A nanobody against a CooT family nickel-binding protein

Our target was a CooT family nickel-binding protein from Chloroflexota, or possibly one domain of it, and the binder was a nanobody of 121 residues. Every structure and every effect on binding described here was computed, and none was measured.

The target sequence: MCQAKILLQRDGGREVWMEDVTHLRVEGDVIWLTRLFESPTTVQARILEADFLEHTVLLIPINNEDEVHG

The starting nanobody: QVQLVESGGGLVQAGGSLRLSCAASGYTDSIYSIGWFRQAPGKEREGVAAMFIGSGSTLYADSVKGRFTISRDKGKNTVYLQMDSLKPEDTATYYCAADLPNYRGKPPRQWGQGTQVTVSS

Predicted starting complex, target first:
């Protein structure tokens, strides 16, 4: 099963925020992220890039950093 | 809030089949996912199968791939777990669970009451 890494665009850089993500759903400004059989995590963000060769999704938070939880 | 009711559990011989049902009621229009979990005595609860309602995508634990199939009815309010080629190791209480979009961060998971599956050798 291909699993994705979720990167966050932050102050001058990218950081790996979540690994082993199997499902991502966008609902308005909220992104749902699910690891296998775990309850989903939500974040207010937009997708900047999805790289299917590297299995990564780069997000940029819409609000402040307190809205991004792992 | 959603209520989940499992049914279809029972006693079956190894090699046999059962179909579990998970009937959802209440505010079901925005269920994000429904999954099946199981717990045997003395073991941790484990995920078995899940379905993401929007896309219809499904996932399975390695231990049940090829033997179990998750599906849903046309009305989207009942999810099934078809369990074929059952083994004694599949003996457990089976629970369905739903994730809802009404909460930020970690949406609360709603659980059914469980249904017992016993597979005799």
């Amino acid at each position: 099963m291909c699993q994705a890494k979720i990167l966050l665009q932050r102050d001058g850089g990218r950081e790996v925020w979540m690994e082993d993500v199997t499902h991502l759903r966008v609902e308005g400004d909220v992104i749902w992220l699910t690891r296998l059989f775990e309850s989903p995590t939500t974040v207010q963000a937009r997708i900047l890039e999805a790289d299917f060769l590297e299995h990564t999704v780069l997000l940029i938070p819409i609000n402040n950093e307190d809205e991004v939880h792992g | 809030q959603v209520q989940l009711v499992e049914s279809g559990g029972g006693l079956v011989q190894a090699g046999g089949s059962l179909r579990l049902s998970c009937a959802a009621s209440g505010y079901t229009d925005s269920i994000y996912s429904i999954g099946w979990f199981r717990q045997a005595p003395g073991k941790e609860r484990e995920g078995v199968a899940a379905m993401f309602i929007g896309s219809g995508s499904t996932l399975y634990a390695d231990s049940v791939k090829g033997r179990f199939t998750i599906s849903r009815d046309k009305g989207k309010n009942t999810v099934y777990l078809q369990m074929d080629s059952l083994k004694p190791e599949d003996t457990a209480t089976y629970y369905c669970a739903a994730d809802l979009p009404n909460y930020r961060g970690k949406p609360p998971r709603q659980w059914g009451q469980g249904t017992q599956v016993t597979v005799s050798s």

Residues are numbered sequentially along each chain, without an antibody numbering scheme. The site on the target combined a strand surface, including His23, Arg25, Trp32, Thr34 and Thr42, with a loop running from Leu36 to Pro40. The nanobody met it with all three CDRs and a little of its framework. At each step, one swap was made in the best design so far, which we will call the template, and the variant was compared with that template.

Step 1. We began in CDR3 with R109Y. The binder's Arg109 had hydrogen-bonded to the backbone of the target's Phe37 and rested against Ser39. The variant's predicted engagement with the target faded, and the template stayed. No reliable pose emerged, so we could not say what the tyrosine touched. A plausible reading is that arginine's long, flexible side chain offered hydrogen bonds to the loop backbone that a rigid ring could not reproduce.

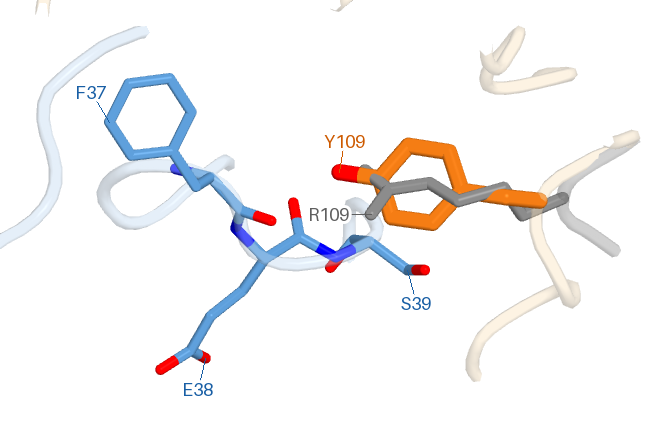
R109Y, with the variant laid onto the earlier design's pose, showing the old side chain in gray, the new one in orange, and the target's Phe37, Glu38 and Ser39 in blue. Each close-up shows one of several predicted models, with close polar atoms joined by dashes; the discussion ignores those that don't recur across predictions.

Step 2. Next came L59E in CDR2, where Leu59 had packed against the target's Leu36. The binder with this swap was a stronger predicted hit, and it became the template. Glu59 kept the contact with Leu36 and added a hydrogen bond to the target's Thr22. Glutamate seemed able to do two jobs here, lying against a hydrophobic neighbor with its carbon stem while its tip reached a polar partner.

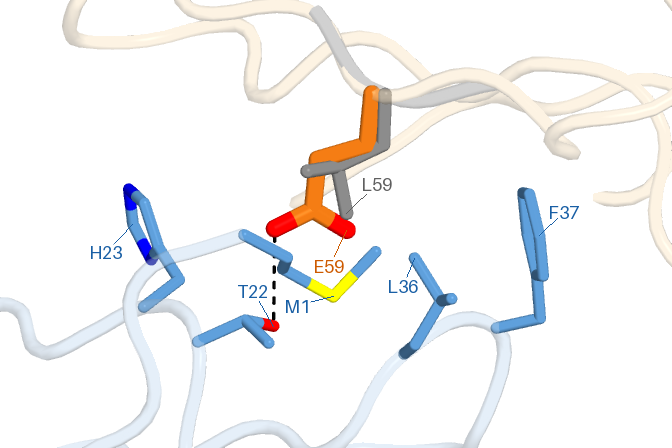
L59E beside the target's Thr22, His23, Leu36 and Phe37.

Step 3. Also in CDR2, A50I replaced a small alanine that had touched the target's Phe37. Owing to this swap, the modelled complex strengthened, and Ile50 was carried forward alongside Glu59. The isoleucine packed on the same ring, while the binder's Pro107 picked up contact with the target's Thr42. The larger hydrophobic side chain probably filled the space beside Phe37 more completely.

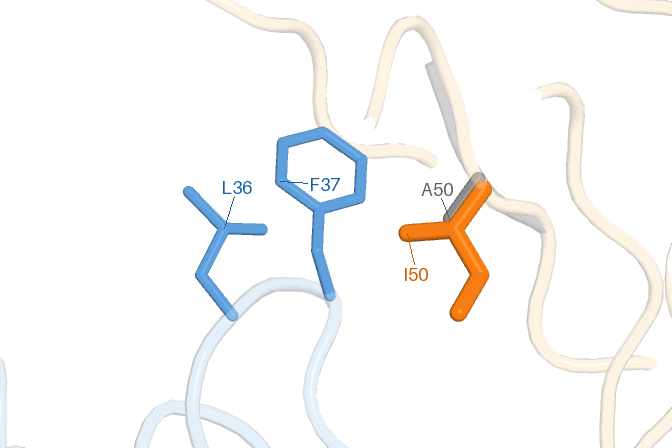
A50I beside the target's Leu36 and Phe37.

Step 4. F52L changed a CDR2 phenylalanine that had lain against the target's His23 and Thr34. This swap seemed to hurt predicted binding and was dropped. Leu52 reached His23 but no longer Thr34. In CDR3, Tyr103 gained contact with the target's Val30, but Lys106 left Gly70, and Pro107 left Trp32 and Thr42. A broad, flat ring apparently spanned the two strand residues better than leucine could.

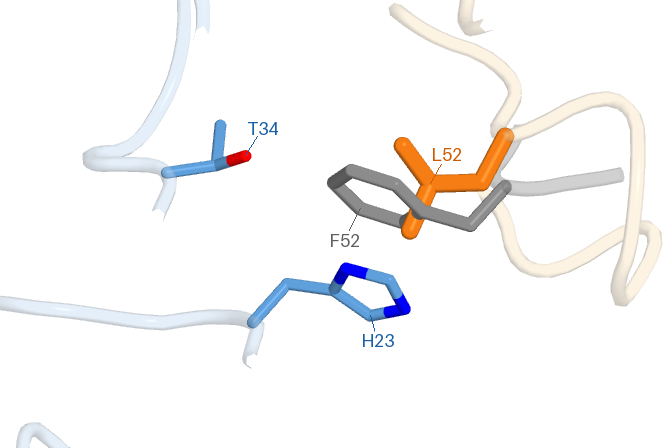
F52L with the target's His23 and Thr34.

Step 5. In CDR1, Y32F removed a single hydroxyl. The binder's Tyr32 had hydrogen-bonded to the target's His23 and Thr34 and packed against His23, Arg25, Trp32 and Pro40. The variant's engagement was predicted to weaken, so the tyrosine stayed. Phe32 still lay among Arg25, Trp32, Thr34 and Pro40, but both hydrogen bonds and the His23 contact were gone. The binder's Lys106 also lost Gly70, and its Pro107 lost Trp32 and Pro40. The hydroxyl likely helped to seat the ring in this template.

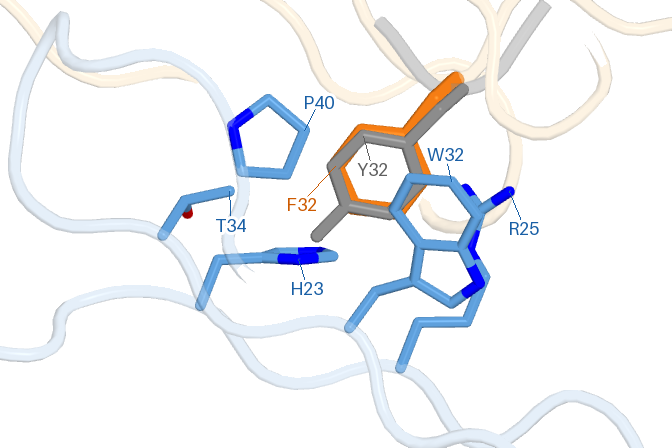
Y32F among the target's His23, Arg25, Trp32, Thr34 and Pro40.

Step 6. D99Y altered a CDR3 aspartate that had rested on the target's Pro40. This binder was a far weaker predicted hit than the template and was set aside. Tyr99 kept Pro40 and added both packing and a hydrogen bond with Ser39. However, the binder's Arg109 lost a hydrogen bond to the Glu38 backbone, Pro107 lost Thr42, and Lys106 lost Gly70. The bulky ring may have won its own contacts by displacing the rest of CDR3.

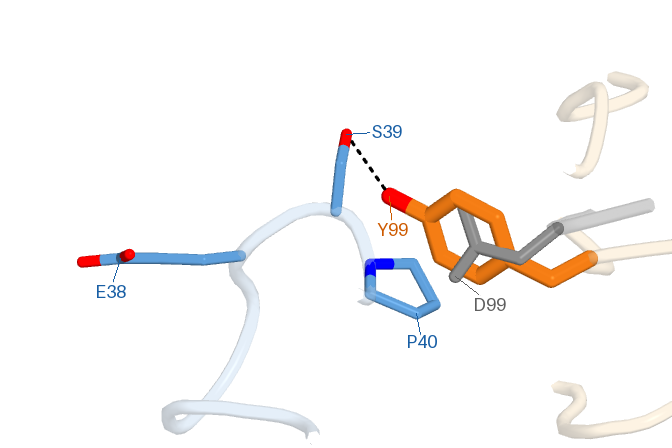
D99Y next to the target's Glu38, Ser39 and Pro40.

Step 7. Further along CDR3, P101R replaced a proline that had packed on the target's Trp32. With this swap the computed complex grew stronger, and the template now carried Ile50, Glu59 and Arg101. The arginine stayed against Trp32 and formed a salt bridge with the target's Glu27. It also came close to the like charge of the target's Arg25, and the binder's Tyr32 gave up its contact with His23 and its hydrogen bonds to His23 and Thr34. The new charge pair presumably outweighed those costs.

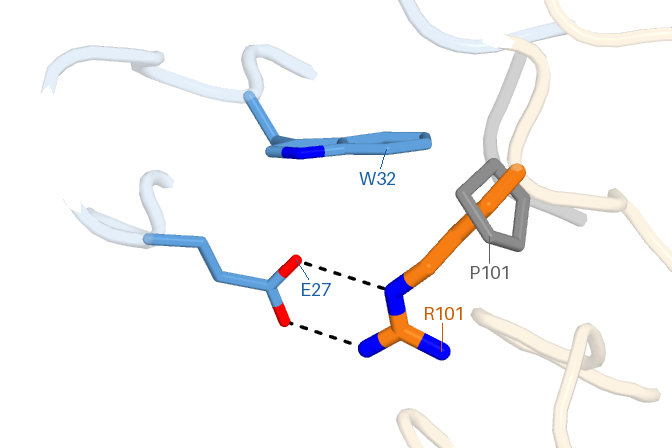
P101R with the target's Glu27 and Trp32.

Step 8. E59K reversed the charge at position 59, where the binder's glutamate had hydrogen-bonded to Thr22 and packed on Leu36. The swap appeared to hurt predicted binding badly, and Glu59 remained. Lysine preserved the Leu36 contact but made no bond to Thr22. A long polar side chain was evidently not enough, perhaps because this spot needed a hydrogen-bond acceptor and lysine can only donate.

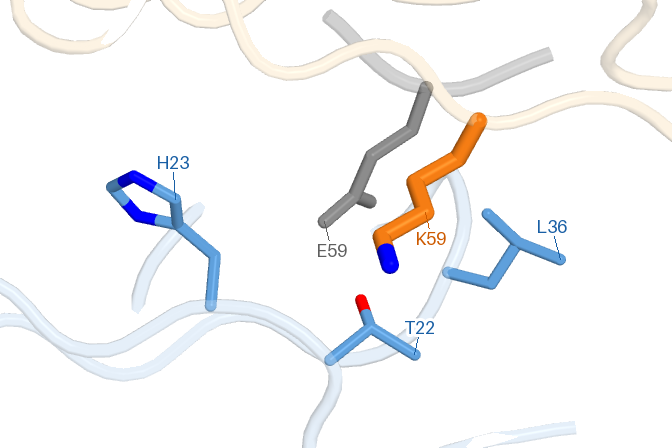
E59K near the target's Thr22, His23 and Leu36.

Step 9. Y103Q concerned a CDR3 tyrosine that had only grazed the target's Glu27 and His69. The variant's predicted engagement declined, and the template was unchanged. Gln103 made no lasting contact with the target. With so little to lose at this position, the contacts did not really explain the result.

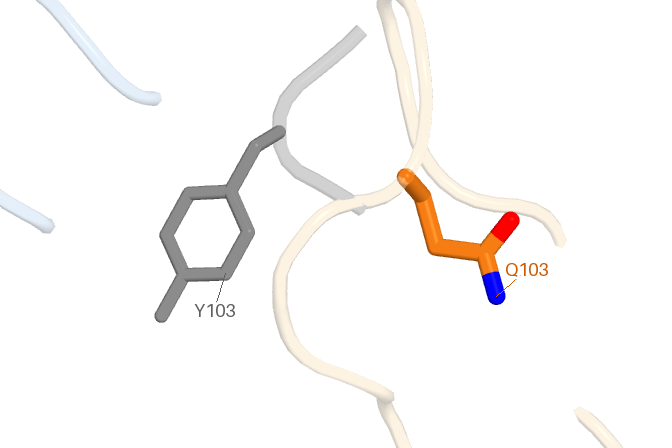
Y103Q, with the old binder laid onto the new pose and no target residue near enough to be drawn.

Step 10. F52L was tried again, now on the template containing Arg101, where Phe52 still lay against the target's His23 and Thr34. This time the binder was a much weaker predicted hit, and phenylalanine was retained. Leucine again reached only His23. The binder's Tyr32 regained a hydrogen bond to His23, and Asp99 bonded to and packed on Ser39, but Glu59 lost Thr22 and Pro107 lost Trp32. Seeing the Thr34 contact vanish in both backgrounds supported the idea that the ring's breadth mattered.

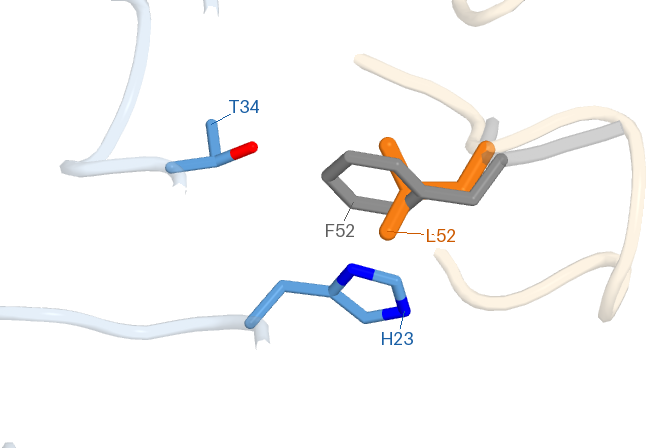
F52L in the Arg101 background, with the target's His23 and Thr34.

Step 11. G105D added a charged side chain to a CDR3 glycine that, in this template, had merely brushed the target's His69. Owing to the swap, the modelled complex weakened, and we kept the glycine. Asp105 found no steady partner. The binder's Asp99 gained packing and a hydrogen bond with Ser39, while Pro107 came away from Trp32. Glycine may have allowed a loop shape that aspartate disfavored.

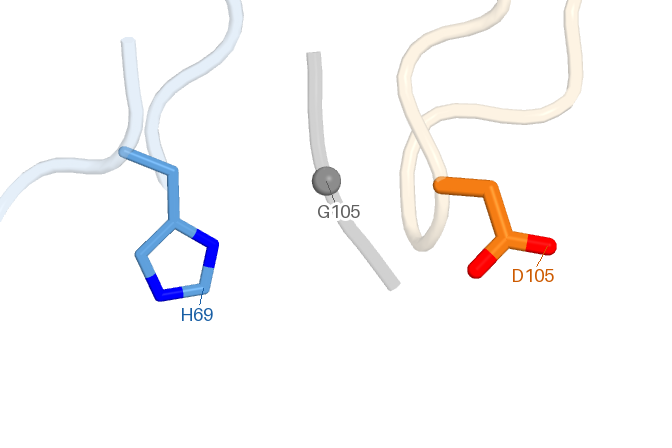
G105D near the target's His69.

Step 12. R101Y exchanged the binder's arginine, which had paired with Glu27, packed on Trp32 and sat near Arg25. The swap seemed to reduce predicted binding, so Arg101 stayed. Tyr101 hydrogen-bonded to the target's Arg25 and Glu27 and packed against Glu27 and Trp32. The binder's Tyr32 recovered its bond to His23, though Pro107 lost Trp32. Even with the nearby repulsion removed, neutral hydrogen bonds apparently did not make up for the salt bridge.

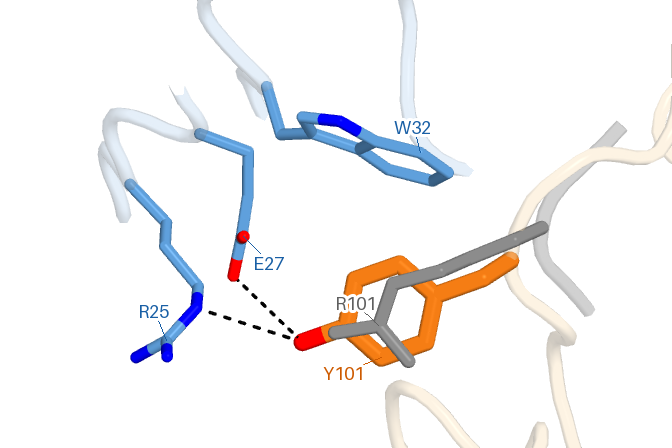
R101Y with the target's Arg25, Glu27 and Trp32.

Step 13. L100Y enlarged a CDR3 leucine that had made only glancing contact with the target's Trp32. The variant's engagement was predicted to fall sharply, and it was discarded. Tyr100 likewise did little more than graze Trp32, and the binder's Tyr32 actually recovered its His23 packing and its bonds to His23 and Thr34. These contacts did not account for the drop, although an effect on the loop's own shape was possible.

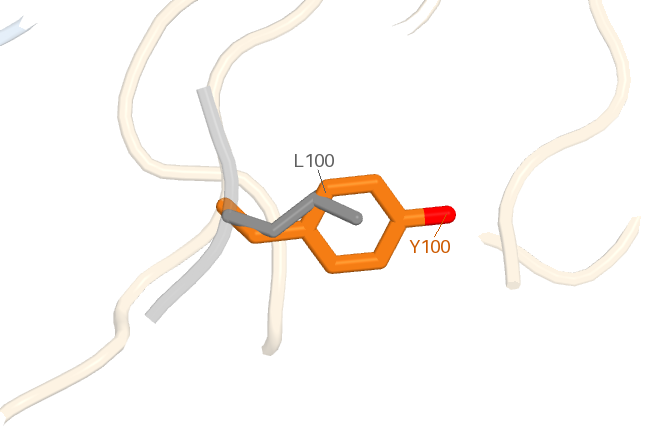
L100Y, with no target residue close enough to be drawn.

Step 14. P107H replaced the CDR3 proline that had rested on the target's Trp32. This binder was a far weaker predicted hit, and the proline stayed. His107 left Trp32 and only skimmed Ser39, while the binder's Tyr103 came into contact with Trp32. Proline probably supplied both a compact surface for the tryptophan and a backbone restraint that histidine lacked.

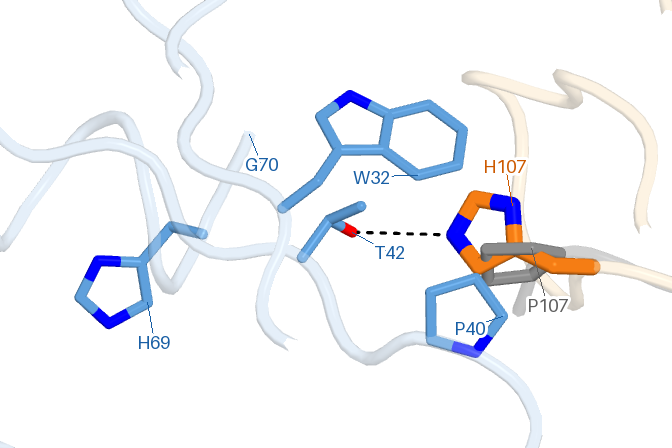
P107H amid the target's Trp32, Pro40, Thr42, His69 and Gly70.

Step 15. R101S shortened the binder residue that had formed the salt bridge to Glu27 and lain on Trp32, close to Arg25. As a result, the computed complex weakened greatly, and arginine was kept. Ser101 still touched Trp32 but made no contact with Glu27, and the binder's Tyr32 regained its interactions with His23 and Thr34. Proline, tyrosine and serine had all touched Trp32, so arginine's advantage most likely lay in its charge and reach.

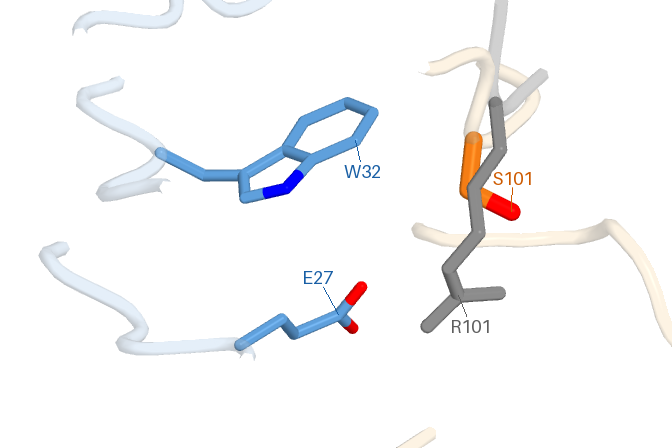
R101S with the target's Glu27 and Trp32.

Step 16. E59V put a short, branched side chain in place of the glutamate that had bonded to the target's Thr22 and packed on Leu36. The swap appeared to hurt predicted binding severely, and the template stood. Val59 retained only the Leu36 contact. Leucine, lysine and valine had each managed that much, which pointed to the Thr22 hydrogen bond as the likely source of glutamate's benefit.

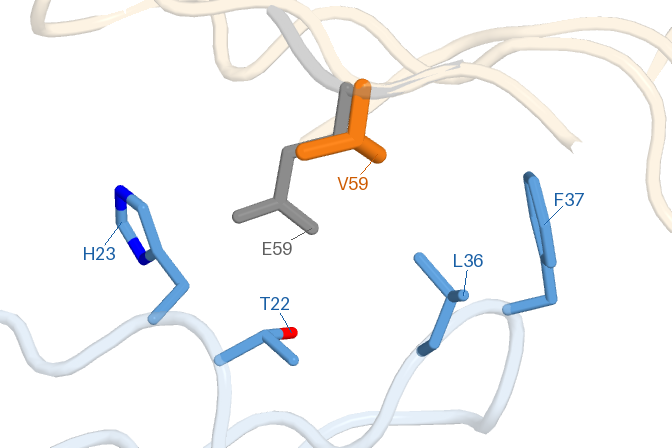
E59V beside the target's Thr22, His23, Leu36 and Phe37.

The best design overall was the template from step 7, carrying A50I, L59E and P101R. It was predicted to bind far better than the starting nanobody, and its interface was modelled with confidence.

Its sequence: QVQLVESGGGLVQAGGSLRLSCAASGYTDSIYSIGWFRQAPGKEREGVAIMFIGSGSTEYADSVKGRFTISRDKGKNTVYLQMDSLKPEDTATYYCAADLRNYRGKPPRQWGQGTQVTVSS

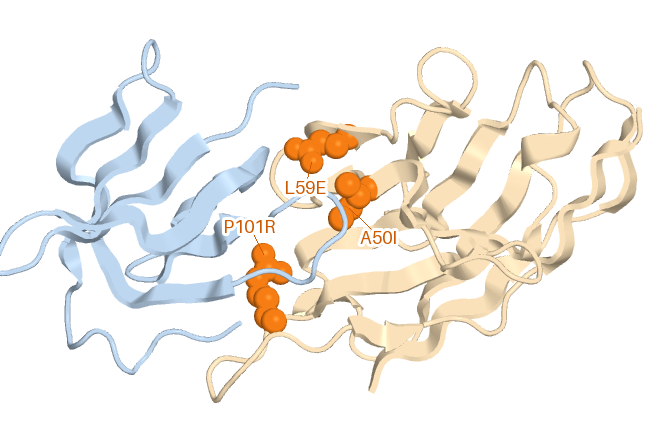
The whole final complex, with the target in pale blue, the binder in pale orange, and the side chains that differ from the start as orange spheres.

So what did this target want from a binder? Around its Phe37, the predictions favored hydrophobic packing, with isoleucine at binder position 50 joined by the framework's Phe37 and Ala61, neither of which was varied. Across the strands, they favored a phenylalanine at 52 spanning His23 and Thr34, a tyrosine at 32 against Arg25, Trp32 and Pro40, and a proline at 107 on Trp32. They also favored long, charged side chains with specific partners: glutamate at 59 for Thr22, arginine at 101 for Glu27, and arginine at 109 for the backbone of Phe37 and Glu38.

The predictions argued against trading those charged residues away, shrinking the ring at 52, or putting a bulky tyrosine at 99 or 100. They also favored keeping Tyr103 and Gly105 in the binder, although these hardly touched the target. Several variants gained hydrogen bonds and still fared worse, so a new contact was best judged together with what the rest of the interface gave up.